The target is a TIGR03560 family F420-dependent LLM class oxidoreductase from Actinomycetota.

Target sequence: MRLAFKTKPEHIGWDHMLATWQELDADERYDSAWTFDHFYPIYGGDDGSCLESWVTLGALAQATTRIRVGSMVNAAPYRHPGLFAAMASTLDIVSCGRLELGLGCGWNLNEAGAYGIDIGSVKDRQDRFSEYLQCVRSLLSEPVTDFAGRFYTLTGARNEPKGPQQPAPPIVIGGTGPKRTLPLVAQHADHWNYPGVPVAGGPAEGLRAGLDRLAECCDEIGRDPAEIVSSTHIFYSPAEPLDGPVAEASALRDAGLDIAILYPSDAGYTPESVHDAADAFEHLLGD

Starting minibinder sequence: MSDSELVELAEELLEDLEALMEEPDPDSDELRELESEFLDAVQEYIENDDDSDEELDEKMEEIMQRALKAFKAYSERSYHMFIFYFFY

A model of the two together, with the target as the first chain:
Amino acid sequence: MRLAFKTKPEHIGWDHMLATWQELDADERYDSAWTFDHFYPIYGGDDGSCLESWVTLGALAQATTRIRVGSMVNAAPYRHPGLFAAMASTLDIVSCGRLELGLGCGWNLNEAGAYGIDIGSVKDRQDRFSEYLQCVRSLLSEPVTDFAGRFYTLTGARNEPKGPQQPAPPIVIGGTGPKRTLPLVAQHADHWNYPGVPVAGGPAEGLRAGLDRLAECCDEIGRDPAEIVSSTHIFYSPAEPLDGPVAEASALRDAGLDIAILYPSDAGYTPESVHDAADAFEHLLGD
Amino acid sequence: MSDSELVELAEELLEDLEALMEEPDPDSDELRELESEFLDAVQEYIENDDDSDEELDEKMEEIMQRALKAFKAYSERSYHMFIFYFFY
């Protein structure tokens, strides 16, 4: 099992976030670092601060040298697929091939409504996301893209330069929907993020069920399910012992989890404390 | 289940969840079971291939937004991160 870290870009100062990512970069036990794509805080009071995902990620990618970088996840309705592909190719170059592309269908009507961004109806979001993935994948890998859908039209579209990751940076998709979401993971993703859906047997049972369904989706299209890595958030409070989070990660590892993403509840941690967190999980890391 | 039946089920389950979350020390197994059933109903609605019904879509959106608000308020009292499970 590999270790990752996700920093909430809400209710945090830039210097704190920067220092945290530099400490993560210096600790080889962390494989990747993550932010999220929202305009308003989503955990704390929504009248507080939230750093913008792509400008932040660009600066953090430049300030680090080893760690993989991404946003888990980008909301597809917030950026046209042409703009997104251009930003992704450019950031893949700037990061020297360390970019991972987290993508989702969007859900936050509070901030989207405030900005006049239409994220579509509940059912339309899935159809729109399917088109978005096809557009972005083609723009990242092909010299010319033609697409004609309900939501997007691309006519002789080009996206140059391409990044160093071929055919594209790894795509991350989250969710557990067995009829739409997991088939999209099988078709488009290199990394599946399990959101930790509550089930009677706990998150490890939910992970196993999701992995089994994902393998079926892969088999239906002739894909090897071993090509897709799995991750989930391991939530912890900076003020509390890590024993509970470590036990949860151990159960998830036994259930087949590839990546544990440490996710503190708030910015109440020091940047240096990421090393103590990695110490607590170290016995779970590796093959 | 039909989309109309799923909207009715999701609303009923959310009412039960809201009531349970208002209790001073809710049964964690009961809460987890209700959350799982609610999420399944919403996920099934989202993933059904049926043609969009604007009125049902608006009603399901209203249920989902009410759930987000309720779970955010509950998570402030407990370490509970339910709120974002639907929306990847």

All structures and binding changes described here are computational predictions rather than experimental observations.

## Trial 1: Tyr45→Ser

The starting design is the first template. The edit Tyr45→Ser, in binder helix 2, weakens predicted binding. The tyrosine rests against target Val122 and Lys123, whereas serine only grazes Lys123. Losing this broad packing surface probably explains the drop, and Tyr45 stays.

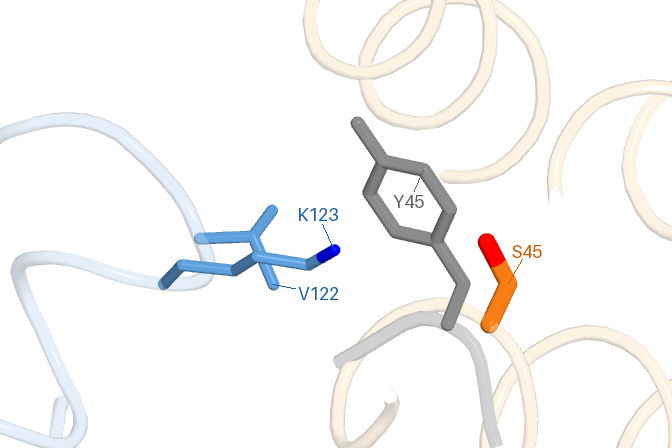
Binder Tyr45→Ser beside target Val122 and Lys123, with the old side chain gray, the new one orange and target residues blue. In every panel, a dashed line is a polar contact in that particular model; the description keeps to bonds found in a majority of the models.

## Trial 2: Asp57→Ser and Glu61→Pro

With Asp57→Ser and Glu61→Pro in helix 3, computed binding is about the same. Position 57 loses its faint contacts, and position 61 gives up packing and a salt bridge to target Arg125. The binder also shifts, pairing its Glu76 with target Lys8, which may compensate. Neither edit is kept.

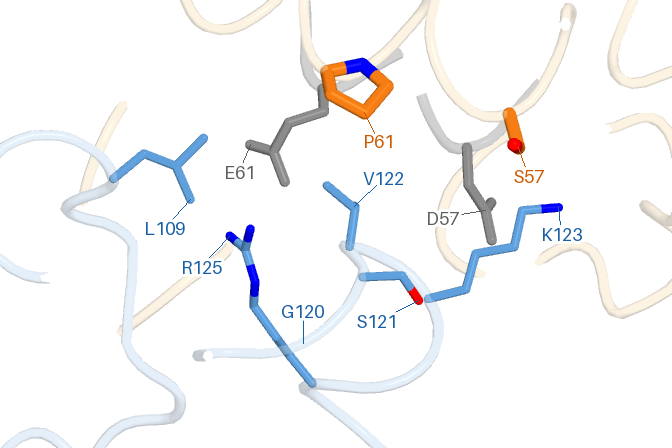
Asp57→Ser and Glu61→Pro near target Leu109, Ser121, Val122, Lys123 and Arg125.

## Trial 3: Asp3→Leu and Tyr45→Ile

Combining Asp3→Leu in helix 1 with Tyr45→Ile makes predicted affinity fall sharply. No reliable bound structure emerges, so the new contacts are unknown. Leucine cannot reproduce the aspartate's salt bridge to target Lys123, against which the tyrosine also packs. Disturbing both contacts may be costly, but their effects cannot be separated. The template stands.

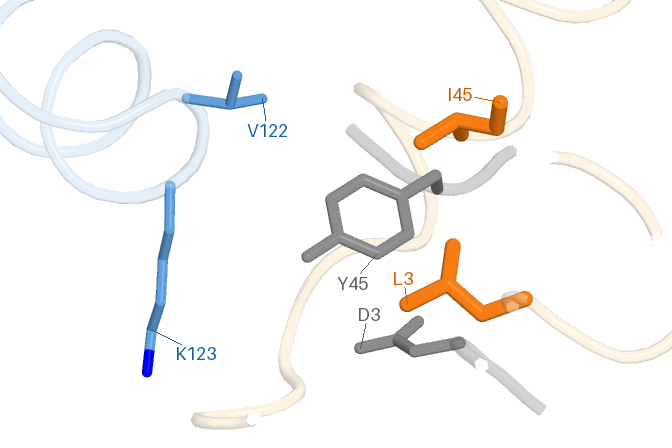
Asp3→Leu and Tyr45→Ile with target Val122 and Lys123.

## Trial 4: Gln65→Glu

Gln65→Glu, in helix 3, is computed to be unfavorable. Both side chains lie against target Leu109, while binder Leu39 loses contact with target Pro198. A charge may suit the neighboring leucine less well than a neutral amide does. Gln65 remains.

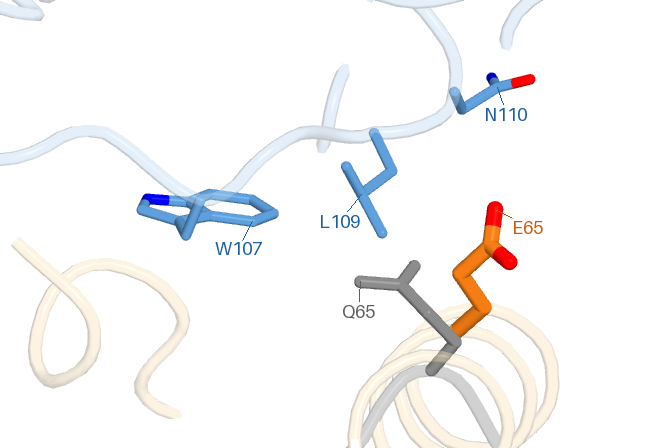
Gln65→Glu beside target Trp107, Leu109 and Asn110.

## Trial 5: Gln43→Ser and Gln65→Ile

When Gln43→Ser in helix 2 accompanies Gln65→Ile, computed binding goes down. Isoleucine still meets target Leu109, but the short serine scarcely reaches target Gly177, where glutamine packs. Either edit could be responsible, and both are dropped.

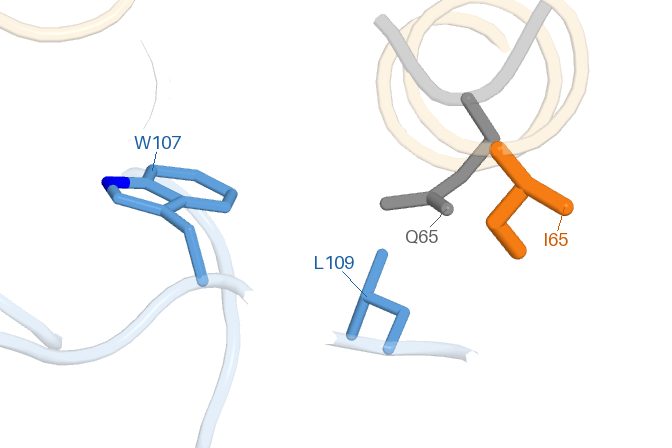
Gln65→Ile beside target Trp107 and Leu109.

## Trial 6: Asp49→Gln

The loop edit Asp49→Gln leaves predicted affinity essentially unchanged. Either residue merely brushes target Arg180, suggesting that the negative charge contributes little here. The template keeps Asp49.

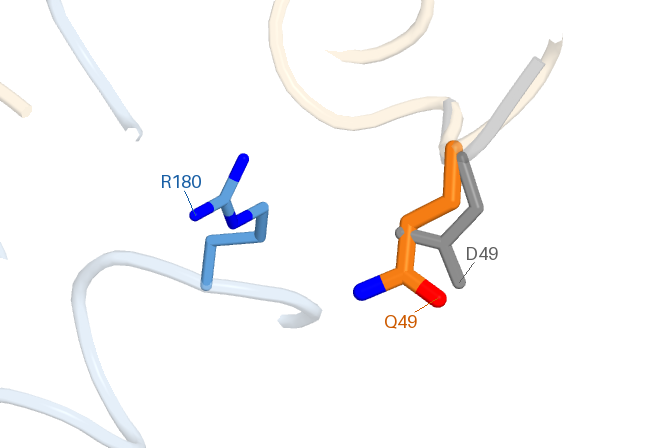
Asp49→Gln near target Arg180.

## Trial 7: Asp3→Glu

Asp3→Glu is computed to be neutral. The longer side chain preserves the salt bridge to target Lys123, whose flexibility probably accommodates either acid. The edit is not carried forward.

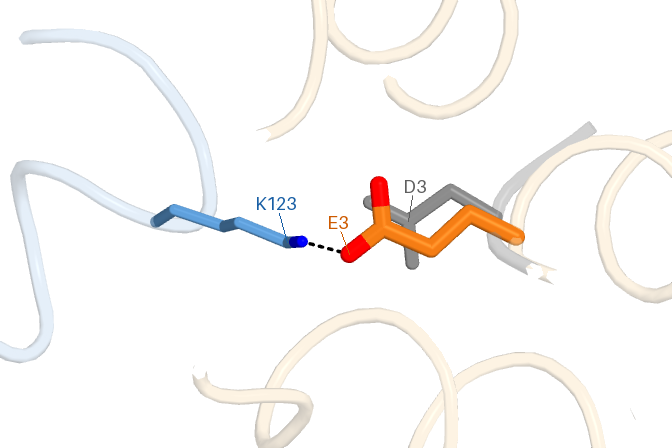
Asp3→Glu with target Lys123.

## Trial 8: Ile46→Arg

After Ile46→Arg in helix 2, predicted binding holds steady. Arginine loses isoleucine's contact with target Gln126 but retains the one with Val122, perhaps through the hydrocarbon part of its side chain. The template is unchanged.

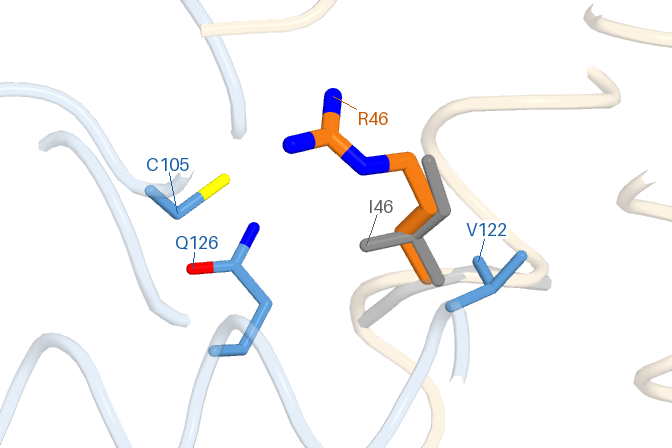
Ile46→Arg with target Cys105, Val122 and Gln126.

## Trial 9: Tyr45→Phe and Met81→Gln

Together, Tyr45→Phe and the helix 4 edit Met81→Gln make little difference to computed binding. Phenylalanine preserves the packing against target Val122 and Lys123, and its backbone gains a hydrogen bond to Lys123. Glutamine, like methionine, touches target Tyr43 and Phe235. Similar packing may explain the similar result. Neither edit is adopted.

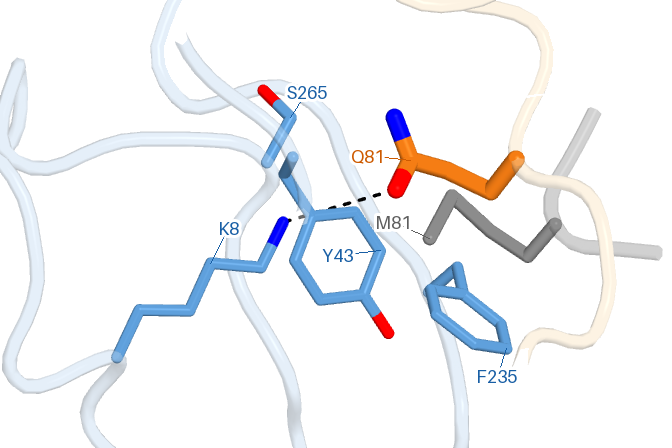
Met81→Gln among target Lys8, Tyr43, Phe235 and Ser265.

## Trial 10: Asp57→Leu

Asp57→Leu is expected to reduce affinity. Aspartate only skims target Ser121, Val122 and Lys123, while leucine presses against Ser121 and Lys123. More contact need not help: a bulky nonpolar group may be a poor match for these polar neighbors. Asp57 stays.

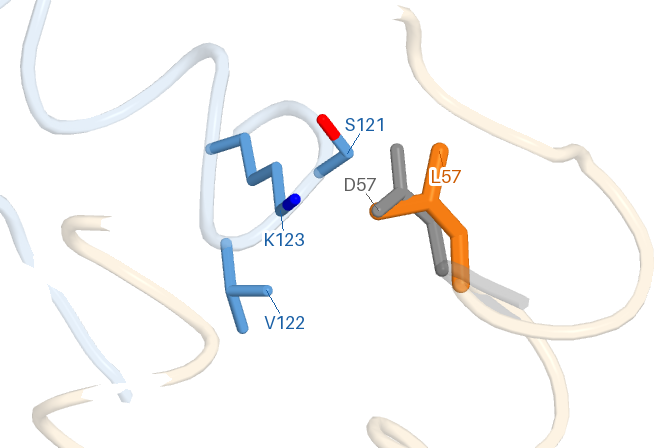
Asp57→Leu beside target Ser121, Val122 and Lys123.

## Trial 11: Asn48→Asp

Predicted affinity hardly moves with the loop edit Asn48→Asp. Glancing contacts with target Lys123 and Lys179 give way to a salt bridge with Lys123. The cost of drawing charges away from water may cancel their attraction. The template retains Asn48.

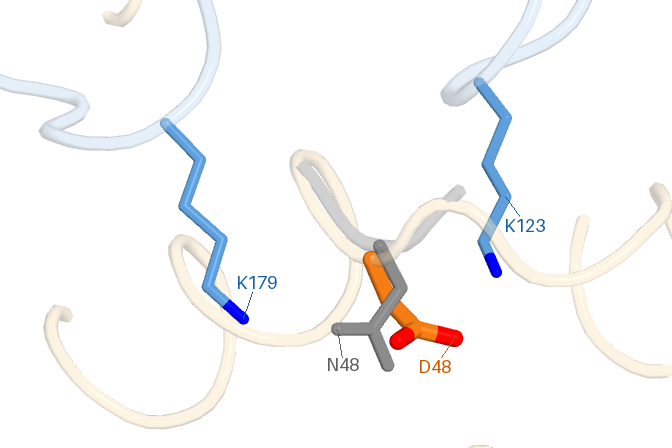
Asn48→Asp near target Lys123 and Lys179.

## Trial 12: Gln43→Glu and Ile83→Val

With Gln43→Glu and Ile83→Val, predicted binding is stronger. Glutamate keeps the contact with target Gly177. In helix 4, valine settles against target Trp107, whereas isoleucine has no lasting partner.

The binder also repositions, so that its Glu76 forms a salt bridge with target Lys8 and packs against target Tyr43, while its Tyr45 leaves target Val122. The gain may come from this new fit and cannot be assigned to either edit alone. Both enter the template.

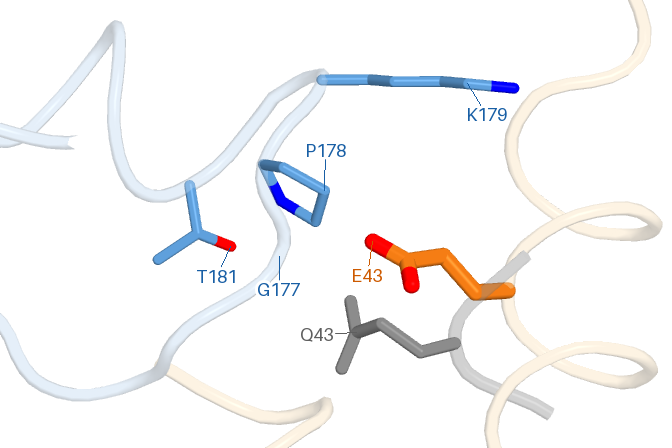
Gln43→Glu beside target Gly177, Pro178, Lys179 and Thr181.

## Trial 13: Tyr45→Phe

Made alone on the new template, Tyr45→Phe lowers predicted affinity. Phenylalanine keeps the packing and backbone hydrogen bond with target Lys123 and adds contact with Val122, so local contacts do not explain the loss. The binder shifts, however, and its Arg32 leaves target Val199 and Ala200, which may contribute. Tyr45 is retained.

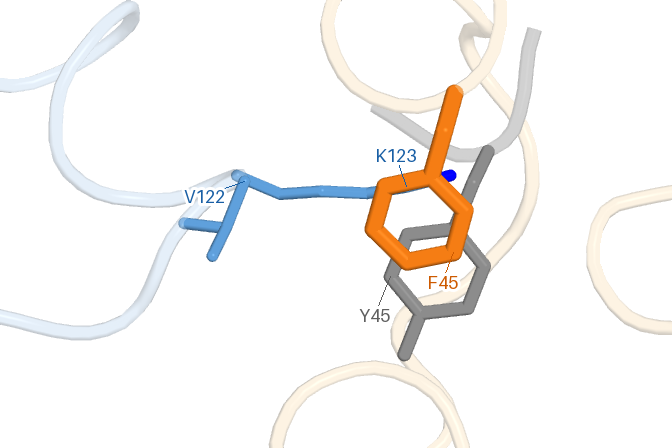
Tyr45→Phe beside target Val122 and Lys123.

## Trial 14: Met64→Arg

Met64→Arg, in helix 3, is computed to be unfavorable. Both residues lean on target Val122, but arginine brings a positive charge close to target Arg125. Repulsion is the likely cause, and the edit is discarded.

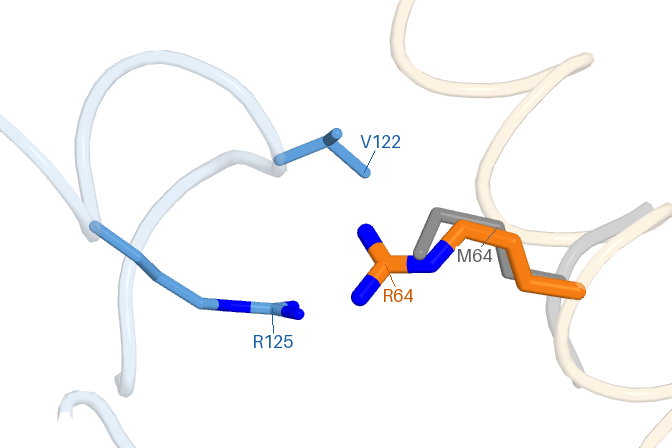
Met64→Arg near target Val122 and Arg125.

## Trial 15: Met81→Phe and Phe87→Leu

With Met81→Phe and Phe87→Leu in helix 4, computed binding goes down. As the binder moves, position 81 trades target Pro198 for Tyr43, Phe235 and Ser265. The original Phe87 lies along target Cys105, Gly106 and Trp107 and shares a backbone hydrogen bond with Cys105, whereas leucine only grazes Trp107. Losing the ring may unseat this segment, although either edit could be at fault. Neither is kept.

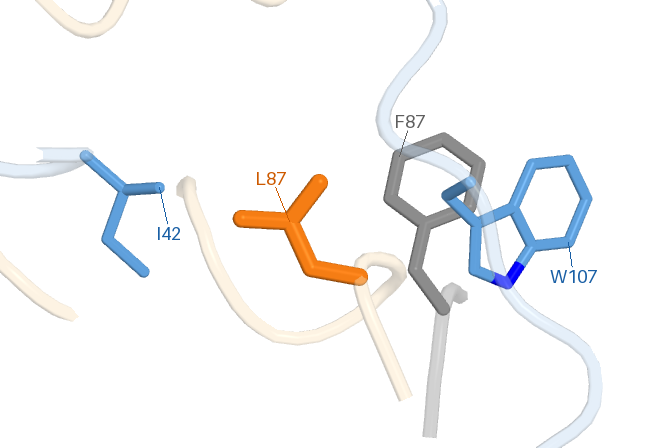
Phe87→Leu near target Ile42 and Trp107, with the old binder superimposed on the new pose.

## Trial 16: Tyr85→Lys

Tyr85→Lys, in helix 4, is expected to enhance affinity. Lysine keeps tyrosine's contact with target Val197, adds one with Pro195 and hydrogen-bonds to Thr176. A flexible hydrocarbon stem with a polar tip seems to suit this mixed surface. The backbone of binder Ile46 also gains a hydrogen bond to target Arg180. Lys85 joins the template.

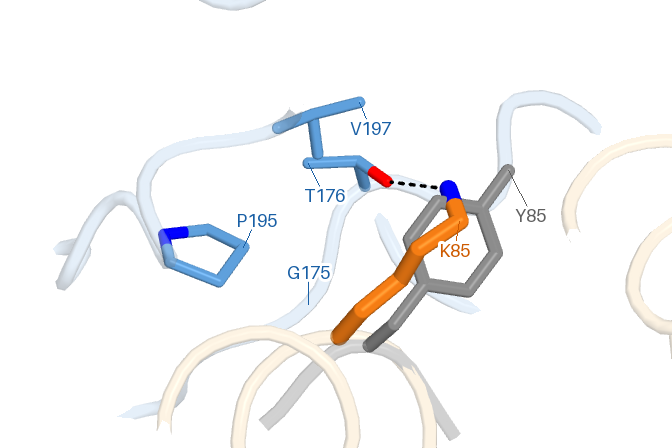
Tyr85→Lys among target Gly175, Thr176, Pro195 and Val197.

## Trial 17: Lys85→His

After Lys85→His, predicted binding is weaker. Histidine still hydrogen-bonds to target Thr176 and touches Val197, but it loses Pro195, and the bond from binder Ile46 to target Arg180 disappears. Lysine's reach or charge may therefore matter beyond its hydrogen bond. Lys85 stays.

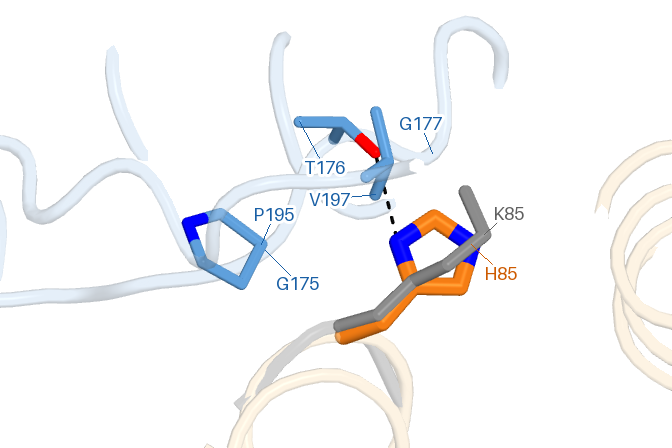
Lys85→His among target Gly175, Thr176, Gly177, Pro195 and Val197.

## The resulting design

The best design carries Gln43→Glu, Ile83→Val and Tyr85→Lys. Its predicted binding is far stronger than the starting design's, and its interface is modelled with confidence.

Final sequence: MSDSELVELAEELLEDLEALMEEPDPDSDELRELESEFLDAVEEYIENDDDSDEELDEKMEEIMQRALKAFKAYSERSYHMFVFKFFY

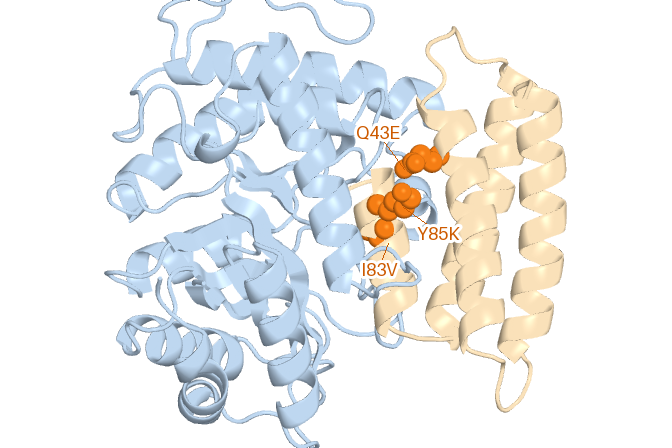
The final complex, with the target pale blue, the binder pale orange and the side chains changed from the start as orange spheres.

The predictions favor a binder whose helix 4 lies against the target's loops. Lysine is preferred to tyrosine or histidine at binder position 85, where it reaches target Thr176, Pro195 and Val197. Binder Val83 and Phe87 supply nonpolar packing against target Trp107, and binder Glu43 meets target Gly177 and Pro178, although these three positions are tested only in paired edits. Binder Glu47, Phe84 and Tyr88 also make extensive contacts, but no trial varies them.

Along the target helix bearing Val122, Lys123 and Arg125, the predictions favor tyrosine at binder position 45 and uncharged methionine at 64, and they accept either acid at 3. Beside target Leu109, they favor neutral glutamine at binder position 65. They argue against shrinking binder Tyr45, placing a bulky nonpolar residue at 57, or introducing a positive charge at 64 or a negative one at 65.